The problem at this site was one of mixed chemistry. The target, a DUF2478 domain-containing protein from Rhodocyclales, offered a greasy patch on its helices, with acidic residues at the edges. A binder had to bury nonpolar side chains against the patch and still satisfy the charges around it. Every structure and every effect on binding described here was a model's estimate, not a laboratory measurement.

Target sequence: MTAQTIAALVYDLETNPTPVLVEVAARLRARGVPLVGALQHDLGPKETCGMELEVLPSGTRLPMSQDLGPGSNACRLDPAAMAEASALVSQAIDAGAELALFNKFGAQEVAGEGLRDEMVAAVMAGIPMLTTVAERFVGEWTEFTGGETTLLACTVEDAIAWWDRLER

The binder was an 87-residue minibinder that met the target with its helices 2 and 4.

Starting binder sequence: MSYTREEVLELIERQERANEDAAPLVKGIIEELKRVVEELPESSDELFDEAGEFLERNRGGLPSQEAVRELRELGEIIIRAVRRARR

In silico complex, binder last:
Amino acid sequence: MTAQTIAALVYDLETNPTPVLVEVAARLRARGVPLVGALQHDLGPKETCGMELEVLPSGTRLPMSQDLGPGSNACRLDPAAMAEASALVSQAIDAGAELALFNKFGAQEVAGEGLRDEMVAAVMAGIPMLTTVAERFVGEWTEFTGGETTLLACTVEDAIAWWDRLER
Amino acid sequence: MSYTREEVLELIERQERANEDAAPLVKGIIEELKRVVEELPESSDELFDEAGEFLERNRGGLPSQEAVRELRELGEIIIRAVRRARR
């Protein structure tokens, strides 16, 4: 029986998944695992959107901005930056990797936008993938994957254990 | 057996119809396969043959539980084709 190669770290409102996935990437990169995909990084205090998206493996950084006006707490790439992220991730998938990391399956991906098409491309290429999913979106994630997924606690330890089972 | 681009696309469209109610990931993979095949050069005869043979074996559709795994096999064939065409 082959372990499932599509996994999500499930997080609640009390948990920030961003540093978990960044640490997972750092550990796997240190072990020589070729990575593709996109990671979100927090750059500091957030009076404005202080986040950026890193595209792997190149390390290209794309700034995120608030685009919903006053009172908005959403950060996203503008359309040109999103098109650039999509192109870079697609090229990296075509070049090959051992693991695809996607920062999250969230509201944009539920709506069929964001990096959802790149998740599909990674699966088609036979590359295992790991993302994060807010608890409120687990149903949509399960529907998206047809239940062919492994749900993990949002910890570095559970993500690494999952990867270790795939290597074996 | 020899397959043309058009014949491969027809077989992919049968998979689309057979998987109309499948998970969005499965439908997404089928759409991506169609897009990639549409973009292959006409000189990709061996690759059309490989894709066509796989699709013909699965003409009746893929079981939903196995669809992701089976479509990944086809995707690997097609991705090898894309990489060869870009050389």

On the target, V120, A121, V123, M124 and A125 formed the center of the patch, with F144 and T145 beside it and D94 and E148 as acidic neighbors. From the binder's helix 2, P24 lay against F144, and L25 reached V120, V123, F144 and T145. From helix 4, R72 hydrogen-bonded to T5 and R86 paired with D94. This starting design was the first baseline.

The first mutant carried I29L, in the middle of helix 2. The old I29 touched only M124 of the target. I29L — predicted call: better. In the model L29 kept M124 and added V120 and V123. Leucine is the same size as isoleucine but differently branched, and that shape probably let it cover more of the patch. I29L was carried into the baseline.

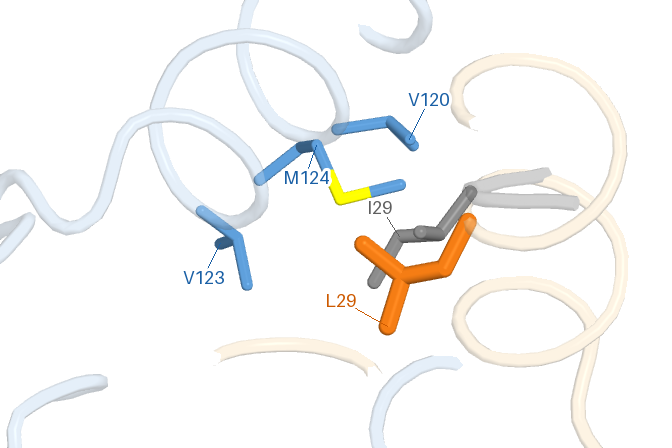
Close-up of I29L, with the old side chain in gray, the new one in orange and target residues V120, V123 and M124 in blue. In every panel, a dashed line is a polar contact in that particular model; the text follows the consensus of the predictions, so the two can differ.

The next mutant changed the same position again, with L29F. The baseline's L29 sat against V120, V123 and M124. After L29F, the binder was predicted to show a large loss in affinity relative to the baseline. The model could no longer place the binder reliably, so there were no new contacts to read. Phenylalanine is bulkier and flat, and the likely inference is that it did not fit the space leucine had filled. The baseline kept L29.

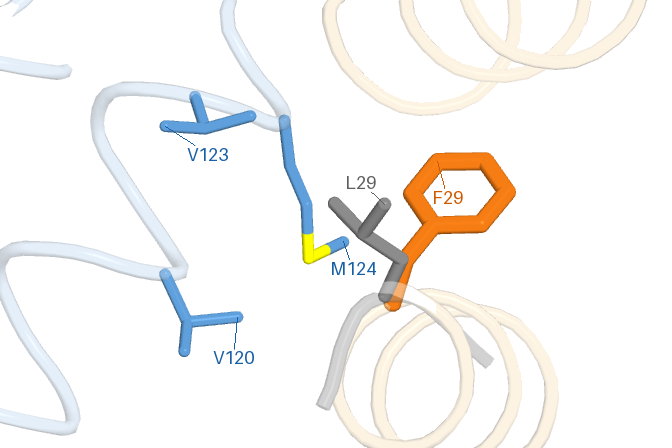
Close-up of L29F, with target residues V120, V123 and M124.

Two edits then came together: P63L, in the loop before helix 4, and I79V, on helix 4. P63 had no lasting contact with the target, while I79 lay against M124 and A125. When the pair was modeled, the complex with the target was predicted to be stabilized. L63 still made no lasting contact, and V79 touched the same two residues as before. The contacts therefore did not explain the gain, and nothing separated the two edits. Both joined the baseline.

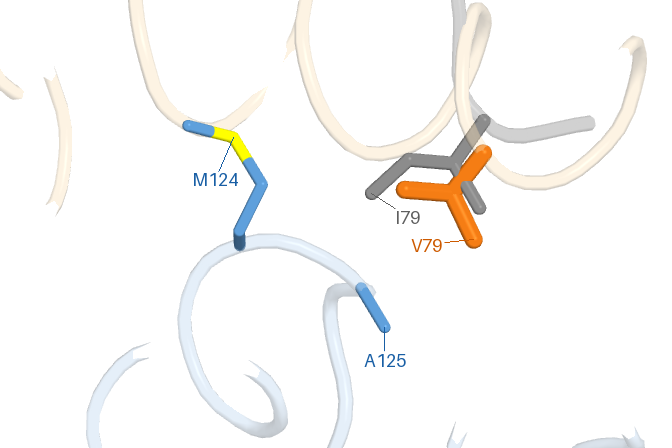
Close-up of I79V, with target residues M124 and A125.

The following mutant paired K34R, on helix 2, with Q65R, near the start of helix 4. K34 had no steady partner on the target, and Q65 hydrogen-bonded to E148. Binding to the target was what the model assessed, and this mutant was predicted to bind about as strongly as the baseline. R34 still found no partner. R65 formed a salt bridge with E148, a sensible match of opposite charges, yet the pair brought no clear predicted benefit. Neither edit was kept.

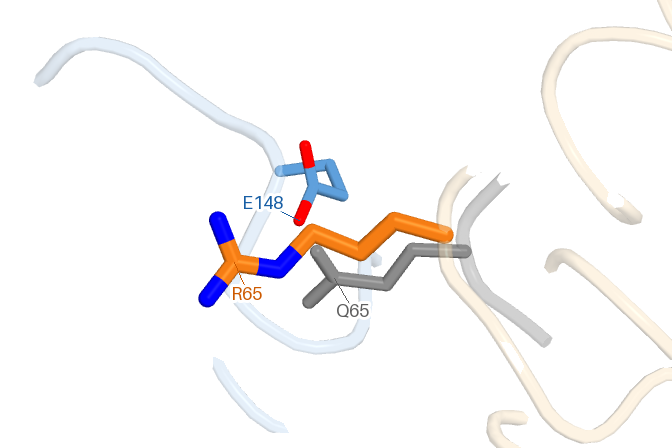
Close-up of Q65R, with target residue E148.

E32L came next, on helix 2. E32 rested against A121 and M124, an acidic side chain beside nonpolar ones. The edit was predicted to weaken binding to the target greatly. L32 touched the same two residues, so its own contacts did not account for the loss. Around it, though, L29 lost V120 and R35 lost its salt bridge with D94, while R83 shifted to D94 and the backbone of I93. Swapping a charged residue for a greasy one may have unsettled the arrangement nearby. E32 stayed.

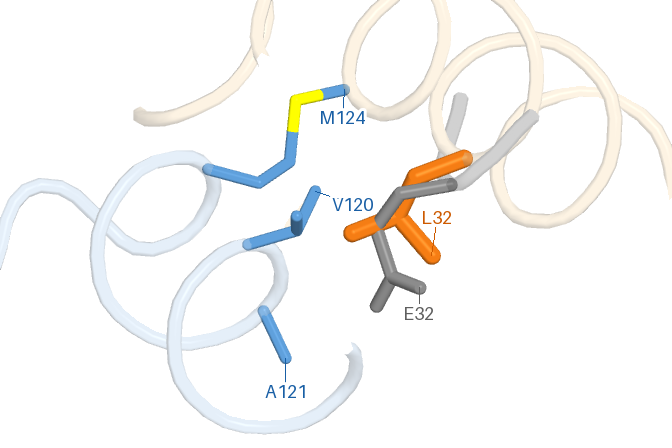
Close-up of E32L, with target residues V120, A121 and M124.

Another pair fell on helix 4: G75V and V79E. G75 only grazed M124, and V79 sat against M124 and A125. G75V with V79E — predicted call: far worse. The model gave no dependable placement for the complex. A negative charge facing M124 and A125 would be a poor match, and added bulk at G75 may have hurt too, but the two effects could not be told apart. The baseline was unchanged.

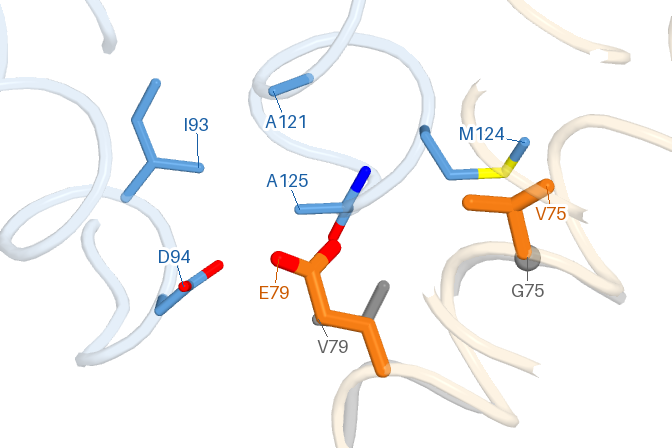
Close-up of G75V and V79E laid onto the earlier design's pose, with target residues I93, D94, A121, M124 and A125.

Q65R then returned, this time with I77E, also on helix 4. Q65 again hydrogen-bonded to E148, and I77 had no steady contact with the target. After these edits, the binder was predicted to show a gain in affinity over the baseline. R65 again formed its salt bridge with E148, and E77 still touched nothing on the target. Q65R had made no clear difference alongside K34R, so the salt bridge alone was not a secure explanation; I77E may have contributed in a way the contacts did not show. Both edits entered the baseline.

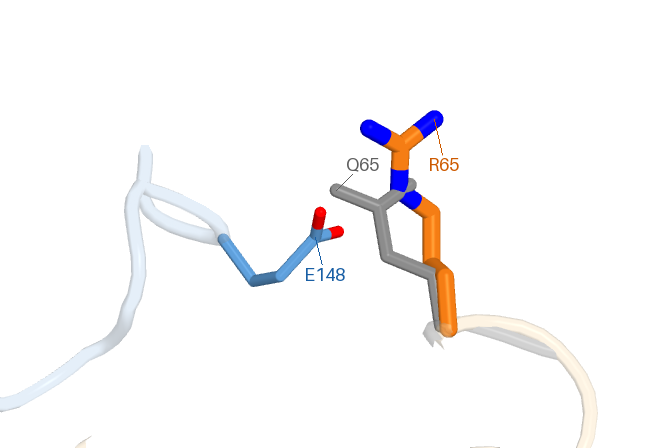
Close-up of Q65R, with target residue E148.

The next mutant combined L25D and L33Y on helix 2. L25 touched V120, V123, F144 and T145, and its backbone hydrogen-bonded with that of F144; L33 made only slight contact with M124. When the pair was modeled, the complex was predicted to be strongly destabilized. No trustworthy pose remained. Placing a charged aspartate among valines and a phenylalanine is the likelier fault, though L33Y was never tested apart from it. The baseline kept both leucines.

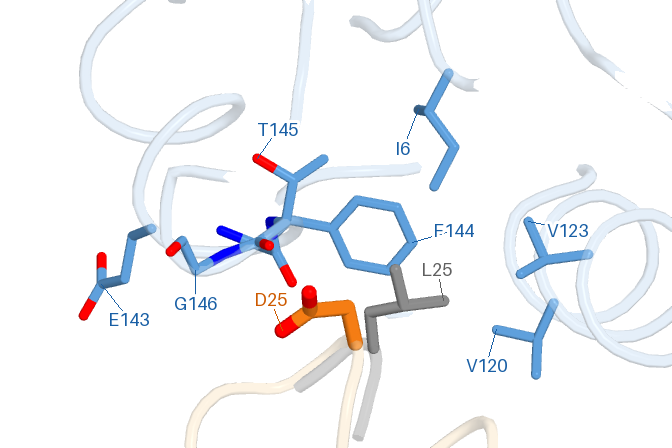
Close-up of L25D laid onto the earlier design's pose, with target residues I6, V120, V123, E143, F144, T145 and G146.

L71P followed, on helix 4, where L71 just brushed M124. Judged on binding to the target, this mutant was predicted to bind far less strongly than the baseline. P71 had no steady contact, R35 lost its salt bridge with D94, and R65 no longer lay as closely against E148. Proline fits poorly inside a helix, so the damage probably came through the binder's own shape more than through one lost touch. L71 remained.

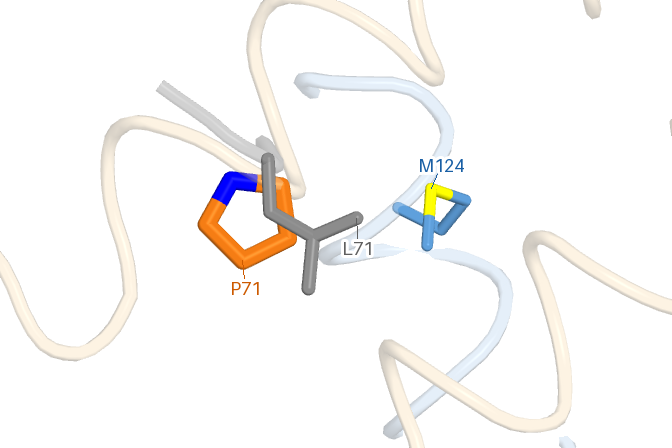
Close-up of L71P, with target residue M124.

G28K put a long, charged side chain on helix 2, where G28 had come only lightly against V120. The edit was predicted to weaken binding to the target greatly. The model lost its grip on how the complex fitted together. Lysine is much larger than glycine and carries a charge, and either property could have been unwelcome beside V120. The baseline kept G28.

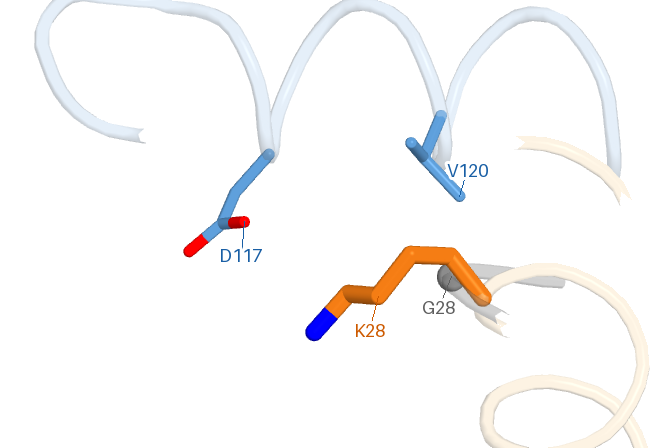
Close-up of G28K, with target residues D117 and V120.

Then came L33I on helix 2 with G75L on helix 4. Both old residues made only marginal contact with M124. L33I with G75L — predicted call: far worse. Again no reliable pose emerged. The larger side chain at G75 may have crowded the interface, but the pairing left each edit's share unknown. Neither was kept.

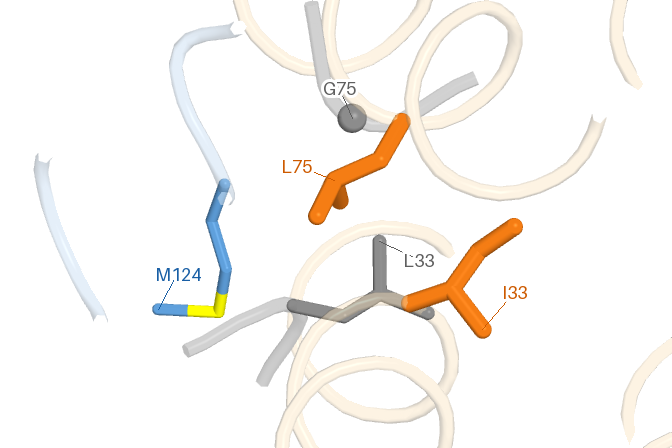
Close-up of L33I and G75L, with target residue M124.

L33I appeared again, now with R65M. L33 still grazed M124, while R65 held its salt bridge with E148. After these edits, the binder was predicted to show a large loss in affinity relative to the baseline. I33 settled more fully against M124, but M65 hardly met E148. Methionine has no charge to pair with glutamate, which probably counted against it, although L33I could have shared the blame. The baseline stood.

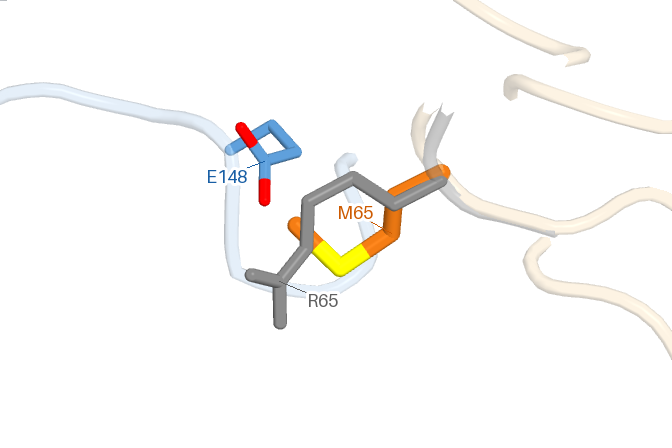
Close-up of R65M, with target residue E148.

Two aromatic edits on helix 2 came next, L29Y and E32W. L29 covered V120, V123 and M124, and E32 lay against A121 and M124. When both were modeled, the complex was predicted to be strongly destabilized. The binder's position could not be settled. Two large rings may have been too much for this stretch, in keeping with the earlier L29F result, but the separate effects stayed unknown. L29 and E32 were retained.

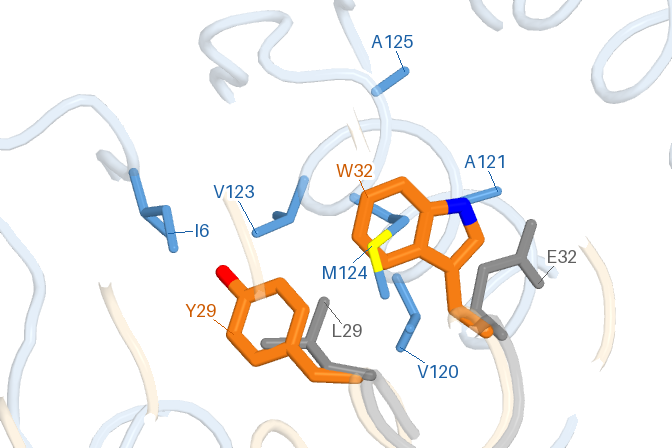
Close-up of L29Y and E32W laid onto the earlier design's pose, with target residues I6, V120, A121, V123, M124 and A125.

V79T tested helix 4 with a single edit. V79 touched M124 and A125. Assessed for binding to the target, the mutant was predicted to bind less strongly than the baseline. T79 kept A125 but lost M124. Threonine is close to valine in size but more polar, so the likely cost was a poorer match to a greasy neighbor. V79 stayed.

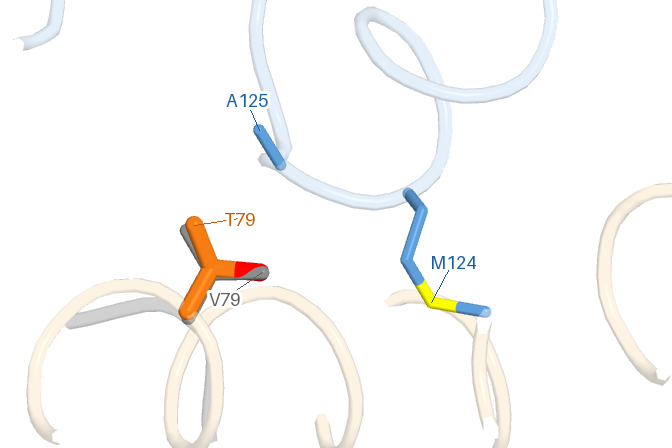
Close-up of V79T, with target residues M124 and A125.

The last mutant joined L25E on helix 2 with V79F on helix 4. L25 held its place among V120, V123, F144 and T145, with the backbone hydrogen bond to F144, and V79 rested on M124 and A125. Together the edits were predicted to weaken binding to the target greatly. No believable pose survived. An acid in L25's nonpolar surroundings was a probable problem, and V79F added bulk, but the two were not separated.

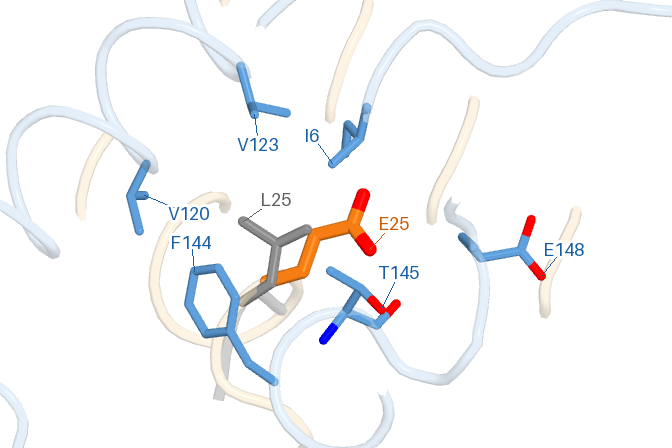
Close-up of L25E laid onto the earlier design's pose, with target residues I6, V120, V123, F144, T145 and E148.

The best design was therefore the baseline carrying I29L, P63L, I79V, Q65R and I77E, predicted to bind far better than the starting design.

Final binder sequence: MSYTREEVLELIERQERANEDAAPLVKGLIEELKRVVEELPESSDELFDEAGEFLERNRGGLLSREAVRELRELGEEIVRAVRRARR

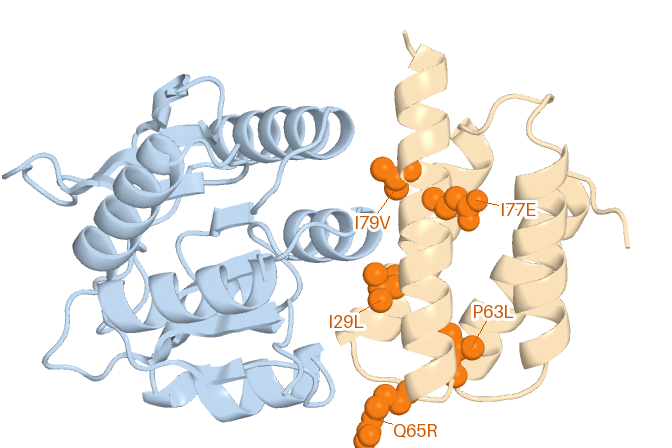
The whole final complex, with the target in pale blue, the binder in pale orange and the side chains that differ from the start as orange spheres.

What this target wants, as far as the predictions favor anything, is a greasy center with charged edges. On helix 2, position 29 favored leucine over isoleucine and, clearly, over phenylalanine. Position 25 appeared to need a nonpolar side chain facing V120, V123, F144 and T145, since both mutants with an acid there fared badly, though each carried a second edit. On helix 4, position 79 favored valine over threonine against M124 and A125; its edge over isoleucine was less certain, because P63L came with it.

Greasy was not better everywhere. E32 was favored over leucine even beside A121 and M124, so a nonpolar neighbor on the target did not by itself justify a nonpolar swap. At the edges, the binder's R35 and R86 suited the target's D94, and R65 suited E148, though the benefit of R65 was never isolated. The predictions also advised against lysine at G28 and proline at L71. They urged caution about bulk at G75 and changes at L33, where every test came with another edit.